Substitutions in a minibinder against a PilZ domain protein

The target is a PilZ domain-containing protein from Thermodesulfobacteriota.

Target sequence: MTEKRHYERVRFVEQAQVHCGDNIYSCMVTDISLKGCLLEFEQENLEQLCSDQSCEITLQLKGSDIVLRFEANTTHTHLHTVGFQFKSMPPESMTHLRRLLELNTGNPEEIDRELNYMMKQFMH

Starting minibinder: MKAKLRFFKTKKGVNVWLEVERENGERVMHNLGVDVPSENSEPLGLKKEHYDRLKAIYDWLIEGGEPVYEEALEKLEELMEKIKKQ

Predicted complex (target, then binder):
């Protein structure tokens, strides 16, 4: 019995930018999942990132025009590495993130989630 | 405004997100901070410890006062009932 259906954290190295308050940081994504990511920075003055501060993360996929955008909070800071938990994102970013995780996990069929696809919301 | 719950299976269980479409057509997915563990490959693995989180989402949707959330509410009620039956 094997249970390989998960969007788990994968090692993924790509350039990213983080916008927190008035500051913009260039960094590298080192690990990413559905719920968050680990970013590695060259600077050491990362103590300015507060745990309650909402940041915008922009990830440009190399070799394409695809840009993933996330709103995230910091969860952990250690040396040059900062962990982020995703709060929100455009659905397009979720679609691309899921595809990225599928390509890096090697478990394609369990990633197509549609537990609840019947929900319909109407607004006037 | 329209809203739909989205469920994504992970190694730790099922992540619950709320997809919202605003009147201007913009769509945003919000992480509701709820993980429902999966115990096996068939049914959604729900534990009693998840009840409070599902109920918080349910109450939050009710407070929104939007009738378009009815299907999401029904699904949340179904999940909460399954937990109570365990």
């Amino acid at each position: 019995m094997t249970e390989k259906r998960h969007y788990e954290r994968v090692r993924f190295v790509e350039q990213a930018q983080v916008h927190c308050g008035d500051n913009i940081y260039s960094c590298m994504v080192t690990d990413i999942s559905l719920k968050g990511c680990l970013l590695e920075f060259e600077q050491e003055n990362l103590e300015q990132l507060c745990s309650d501060q909402s940041c915008e993360i922009t990830l440009q996929l190399k070799g394409s025009d695809i840009v993933l955008r996330f709103e995230a909070n910091t969860t952990h800071t250690h040396l040059h590495t900062v962990g982020f938990q995703f709060k929100s994102m455009p659905p397009e970013s979720m679609t691309h993130l899921r595809r990225l995780l599928e390509l890096n996990t090697g478990n394609p069929e369990e990633i197509d989630r549609e537990l609840n696809y019947m929900m319909k919301q109407f607004m006037h | 405004m329209k809203a739909k719950l989205r469920f994504f299976k992970t190694k730790k269980g099922v992540n619950v997100w709320l997809e919202v479409e605003r009147e201007n057509g913009e769509r945003v997915m919000h992480n509701l901070g709820v993980d429902v563990p999966s115990e096996n490959s068939e049914p959604l693995g729900l534990k009693k410890e998840h009840y409070d989180r599902l109920k918080a989402i349910y109450d939050w949707l009710i407070e929104g006062g939007e009738p378009v959330y009815e299907e999401a509410l029904e699904k949340l009620e179904e999940l909460m009932e399954k937990i109570k039956k365990q």

Every structure and every effect on binding described here is computed from a model of the interface, not measured.

1. The first mutant is K4R/W17F. Binder Lys4 has no stable target contact, while Trp17, on the second strand, rests against target Met89 and Met94. The mutant is predicted to bind worse than the starting design, which remains the current lead. It cannot be placed on the target reliably. Phenylalanine may cover too little of the methionine surface, although Arg4 could also contribute.

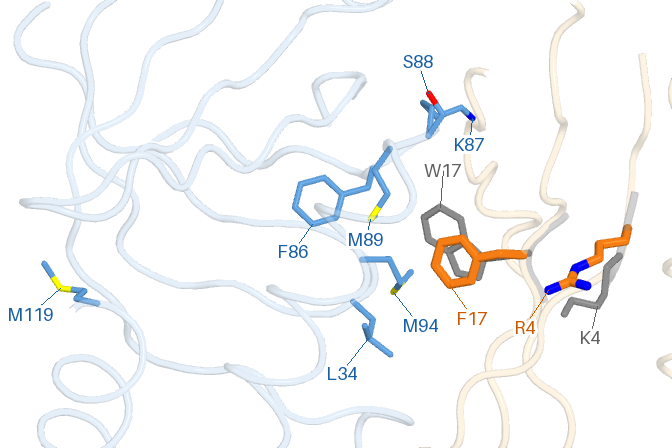
W17F and K4R near target Met89 and Met94, with old side chains in gray, new ones in orange and target residues in blue. Dashes in these pictures mark polar contacts in a single prediction; some don't hold up in repeat predictions, and the text doesn't count them.

2. In K9L/W17Y, the binder's Trp17 changes along with first-strand Lys9, which contacts target Arg5 and forms a backbone hydrogen bond with target Tyr7. Predicted affinity falls, and the mutant is set aside. Its binding position is again uncertain. Both smaller aromatics suggest that tryptophan's broad ring matters here, but neither is tested alone.

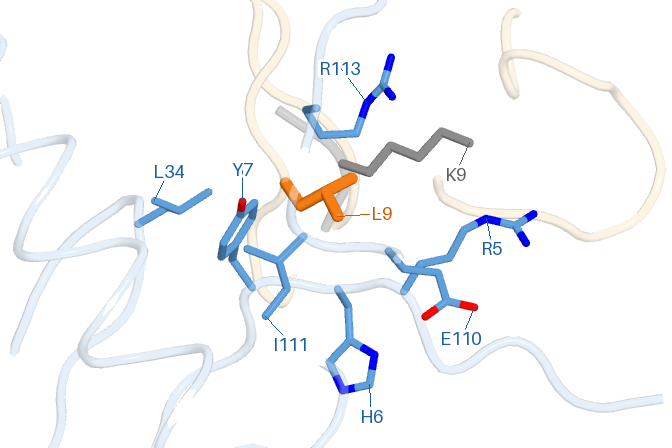
K9L laid onto the earlier design's pose, near target Arg5, His6 and Tyr7.

3. K12D/S41D/E42H/K82I alters three loop residues and one in the binder's second helix, none in steady contact with the target. Computed binding goes up, making this the current lead. The binder shifts, its Phe8 leaves target Tyr7, and Asp12 forms a salt bridge with target Lys35. Replacing a positive charge with a negative one beside a lysine is a plausible benefit, though the four substitutions cannot be separated.

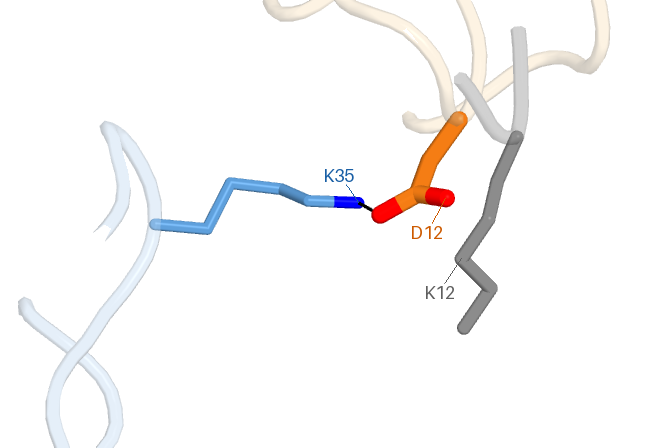
K12D beside target Lys35.

4. E19W/N31G changes two binder strand residues. Glu19 lies against target Pro91, while Asn31 hydrogen-bonds to the backbone of target Phe86 and both contacts Lys87 and pairs with its backbone. The combination is computed to be unfavorable and is dropped. Gly31 retains only the backbone pairing, and Trp19 just grazes Pro91. In the shifted pose, binder Val34 reaches target Lys35 and Gln85, but binder Phe8 loses target Met94. Removing the asparagine side chain probably weakens the hold on the target's strand.

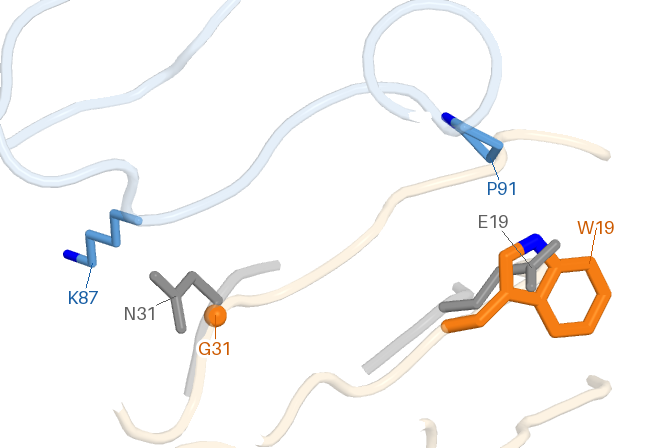
N31G and E19W near target Lys87 and Pro91, with the old binder laid onto the new pose.

5. F8W/E78Q involves binder Phe8, nestled against target Leu34, Met94 and Arg98, and Glu78, a helix residue with no lasting target contact. This mutant is predicted to bind worse, so the current lead stands. No dependable arrangement of the complex emerges. The larger tryptophan ring may not fit where phenylalanine does, though an effect of Gln78 cannot be excluded.

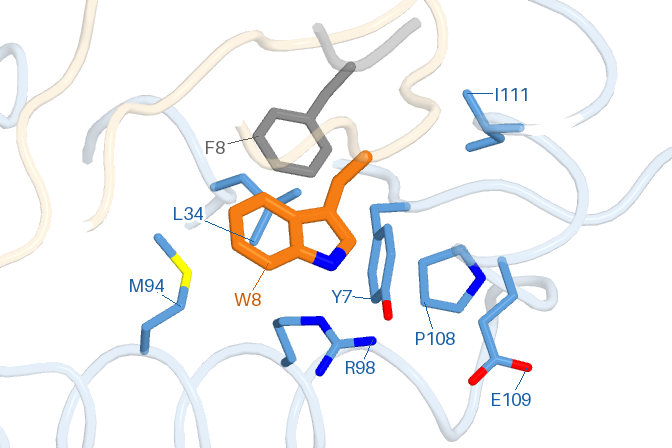
F8W among target Tyr7, Leu34, Met94 and Arg98.

6. Next comes K9N/M29F. In the current lead, binder Lys9 touches target Ile111. Met29, on the third strand, pairs with the backbone of target Met89 and lies against Pro91 and Met94. The substitutions are predicted to be tolerated, with no clear gain, and are not kept. Both new residues preserve these contacts. Binder Tyr51 gains target Phe122, while binder Arg27 loses its salt bridge to target Glu92, and these effects may offset each other.

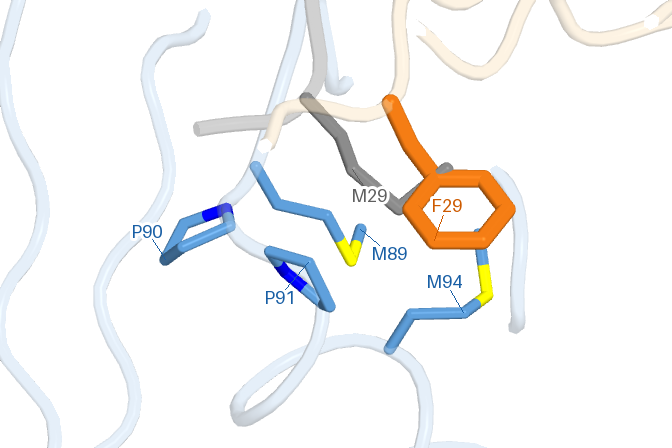
M29F beside target Met89, Pro91 and Met94.

7. L5E/R27A/M29F/L44M combines the same change at Met29 with three others. Binder Arg27 contacts target Pro91 and forms the salt bridge with Glu92, Leu44 brushes target Leu115, and Leu5 has no steady partner. Predicted affinity falls sharply, and the mutant is discarded. The model finds no convincing pose. Since Phe29 was tolerated in the previous mutant, suspicion turns to the loss of the arginine or the new charge in the first strand, without singling out either.

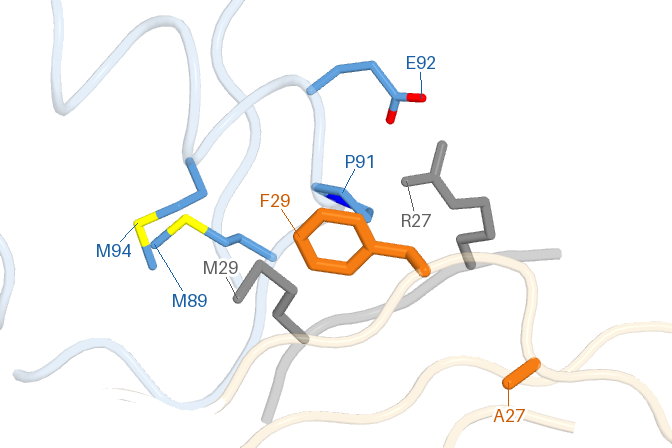
M29F and R27A laid onto the earlier design's pose, near target Met89, Pro91, Glu92 and Met94.

8. H42E/P67E restores the binder's original loop glutamate and replaces a proline in its second helix. Neither old residue makes a stable target contact. The pair is predicted to be advantageous and becomes the current lead. Neither glutamate engages the target steadily, but the pose moves and binder Tyr51 now lies against target Met119 and Phe122. The benefit is presumably indirect, and the contacts do not show which substitution provides it.

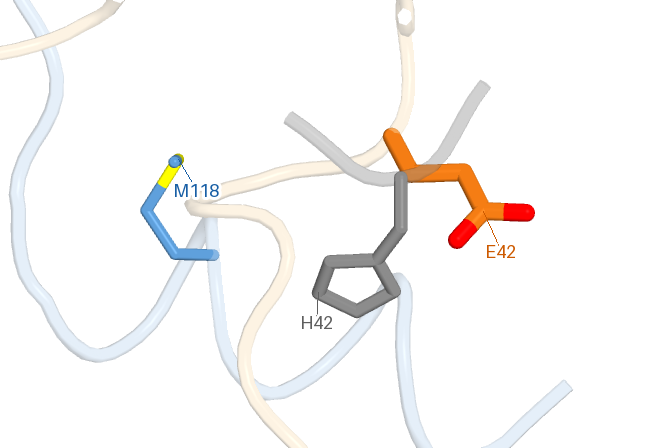
H42E near target Met118.

9. L5Y/K11I/N15R/H30M spans the binder's sheet and one of its loops. Asn15 sits against target Leu34 and Lys35. The others make only glancing contacts: Leu5 with target Leu115, Lys11 with Glu8, and His30 with Lys87 and Ser88. Computed binding goes down steeply, and none is carried forward. The complex has no well-defined arrangement. Arg15 might be repelled by target Lys35, and Ile11 removes a positive charge near target Glu8, but the cause remains unresolved.

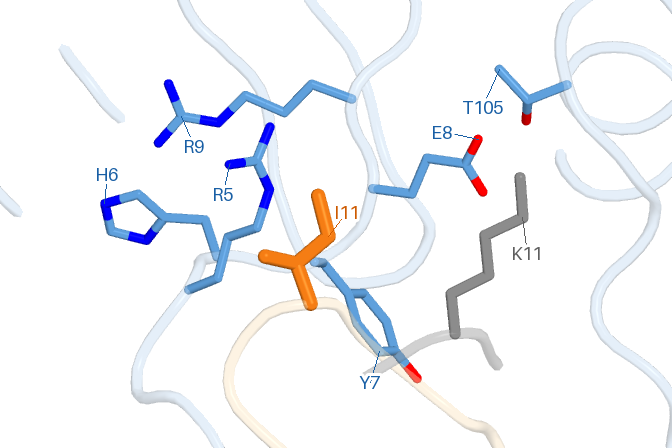
K11I laid onto the earlier design's pose, near target His6, Tyr7 and Glu8.

10. L5E/H30F revisits two of those lightly engaged binder positions, Leu5 near target Leu115 and His30 near target Lys87 and Ser88. It is predicted to be severely damaging, leaving the current lead in place. Once more the binder cannot be positioned with confidence. Such faint contacts hardly explain so large a loss, so one or both residues may help shape the binder's own sheet.

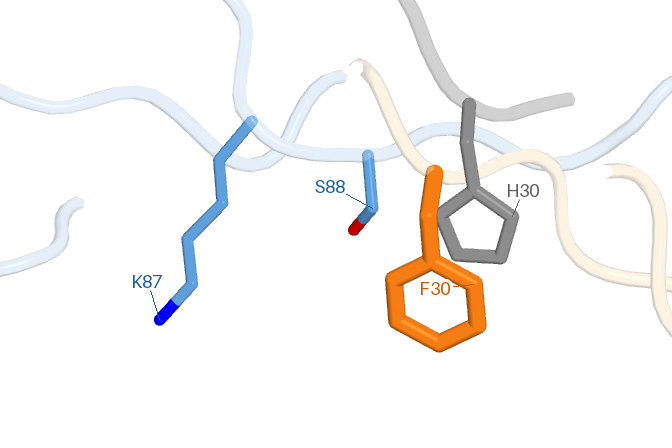
H30F beside target Lys87 and Ser88.

11. In F7Y/N31Y/D35E/P37L, binder Phe7 starts with a backbone hydrogen bond to target Ile111, Asn31 with its bonds to target Phe86 and Lys87, and Asp35 with a salt bridge to target Lys35. Pro37 has no steady contact. The mutant is predicted to bind worse and is not adopted. Tyr31 keeps Lys87 but lacks the bond to Phe86, and Glu35 loses the salt bridge. The first strand also slips four residues along the target, so Tyr7 bonds to Leu115 and leans on Leu115 and Met118. These new contacts apparently fail to make up for the lost polar ones.

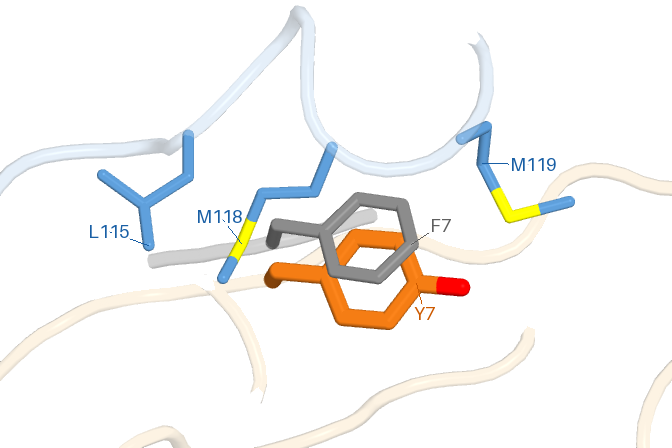
F7Y near target Leu115, Met118 and Met119, with the old binder laid onto the new pose.

12. D12N/M29F neutralizes binder Asp12, which has no steady target contact in the current lead, and again replaces Met29, next to target Met89, Pro91 and Met94. Predicted affinity falls, so both are left behind. Phe29 keeps the methionine's contacts, but the salt bridge between binder Arg27 and target Glu92 disappears, as in mutant 6. The ring may disturb that neighboring arginine, and losing Asp12's charge could add a cost absent from the earlier mutant.

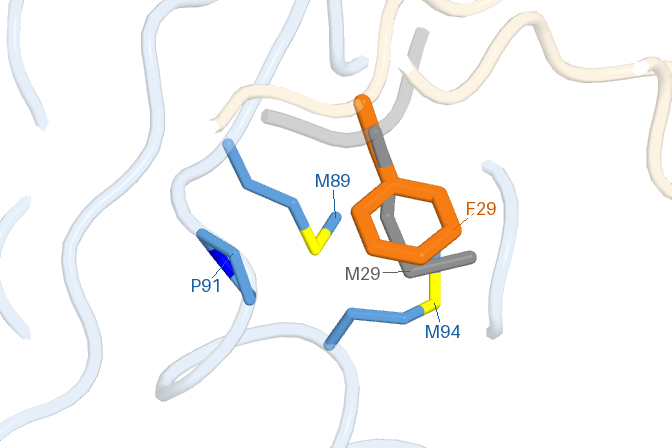
M29F against target Met89, Pro91 and Met94.

13. L5Q/M29L/P43M/E77D changes binder Leu5, which skims target Leu115, and Met29, which covers target Pro91 and Met94. It also replaces loop Pro43, against target Met118, Gln121 and Phe122, and Glu77, salt-bridged to target Lys87. This set is computed to be highly unfavorable and is rejected. Leu29 and Asp77 preserve their predecessors' contacts, but Met43 holds none and Gln5 makes only faint ones. The pose shifts, separating binder Phe7, Phe8 and Tyr51 from target Ile111, Glu110 and Met119, respectively. A looser grip on the target's C-terminal region is the likely problem.

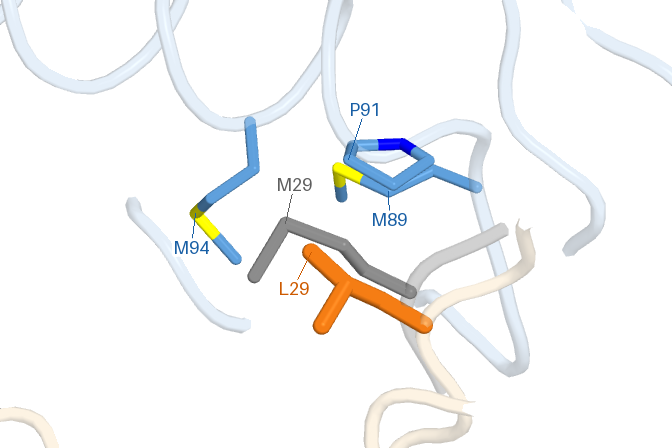
M29L near target Met89, Pro91 and Met94.

14. F7L/Y51H replaces two binder aromatics. Phe7 pairs with the backbone of target Ile111, while Tyr51, in the first helix, contacts target Leu115, Met119 and Phe122 and hydrogen-bonds to the Met119 backbone. Computed binding is about unchanged, and the current lead stays. Leu7 touches Ile111 without the hydrogen bond, His51 keeps only Phe122, and binder Val14 loses Ile111. A new salt bridge from binder Arg6 to target Asp112 may compensate, or the lost contacts may be worth little.

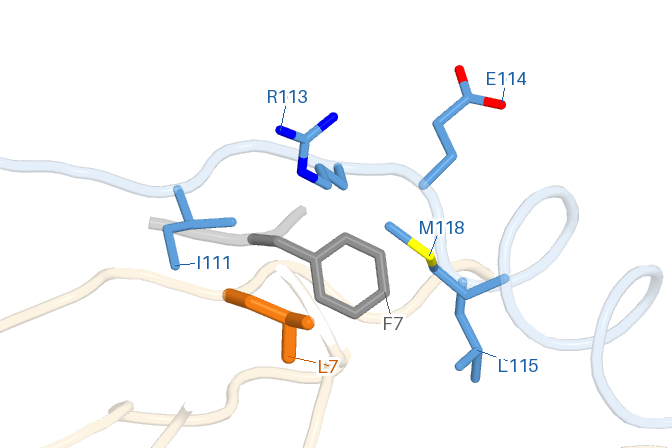
F7L near target Ile111, Arg113 and Leu115.

15. L44F/I62L alters binder Leu44, a loop residue resting on target Met118, and Ile62, a first-helix residue with no stable contact. Predicted affinity rises, and this mutant becomes the current lead. Phe44 settles on target Leu115, and Leu62 lightly touches target Lys120. As the pose adjusts, binder Lys4 gains a salt bridge to target Glu114 and binder Val34 meets target Lys35, while binder Val14 and Pro43 give up contacts. The aromatic ring may suit the helix's hydrophobic face, though it is not tested apart from Leu62.

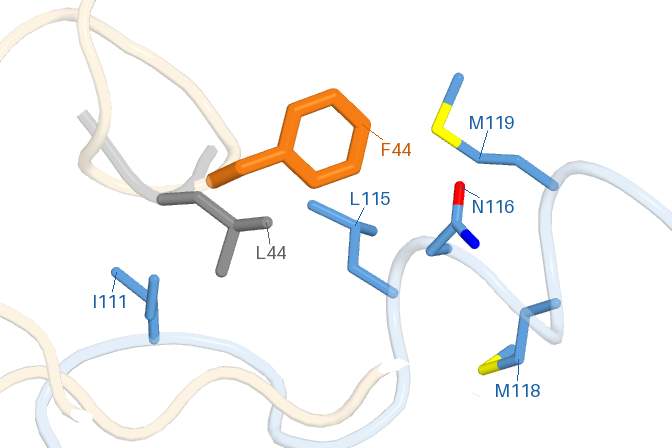
L44F near target Leu115, Met118 and Met119.

16. E19K/V34A reverses the charge of binder Glu19, beside target Pro91, and shortens Val34, beside target Lys35. The predicted effect is neutral, and the substitutions are not retained. Lys19 still lies on Pro91, suggesting a contact that depends little on charge, while Ala34 no longer reaches Lys35. The pose shifts, trading the Glu114 salt bridge and an Ile111 contact for packing of binder Lys4 and Phe7 on target Leu115, Met118 and Met119 between them.

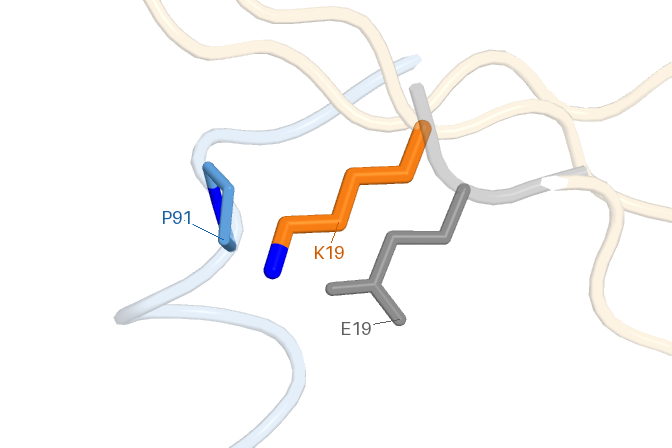
E19K beside target Pro91.

The best design overall is mutant 15, which carries K12D/S41D/L44F/I62L/P67E/K82I. It is predicted to bind far better than the starting design, with a confidently modelled interface.

Final minibinder: MKAKLRFFKTKDGVNVWLEVERENGERVMHNLGVDVPSENDEPFGLKKEHYDRLKAIYDWLLEGGEEVYEEALEKLEELMEIIKKQ

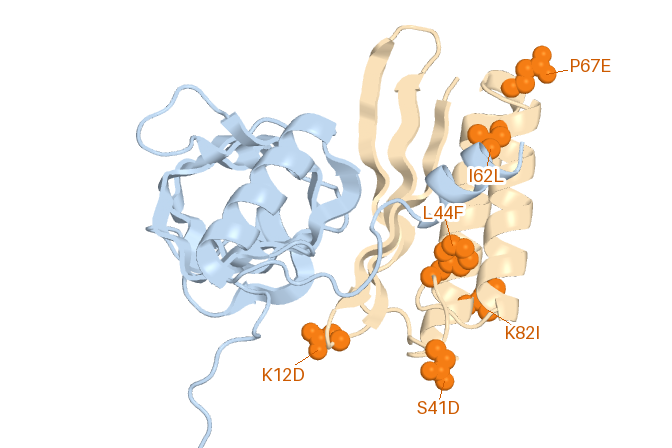
The final complex, with the target in pale blue, the binder in pale orange and side chains that differ from the start as orange spheres.

Against this target, the predictions favor a binder strand paired with the backbone of target Lys87 and Met89, with Asn31 adding a hydrogen bond to target Phe86. The target's Met89, Pro91 and Met94 patch suits a broad tryptophan at binder position 17 and a hydrophobic residue at 29, where methionine leaves room for Arg27's salt bridge to target Glu92. Binder Phe8 is favored against target Arg98, short acidic side chains at 12 and 35 near target Lys35, and phenylalanine at 44 on target Leu115. Other contacts with the target's C-terminal region vary between poses and are a less certain guide.

The predictions argue against smaller aromatics at binder position 17, tryptophan at 8, and replacing Asn31, Leu5 or His30, even though the last two scarcely touch the target. Because every mutant combines substitutions, these preferences remain inferences about the individual positions.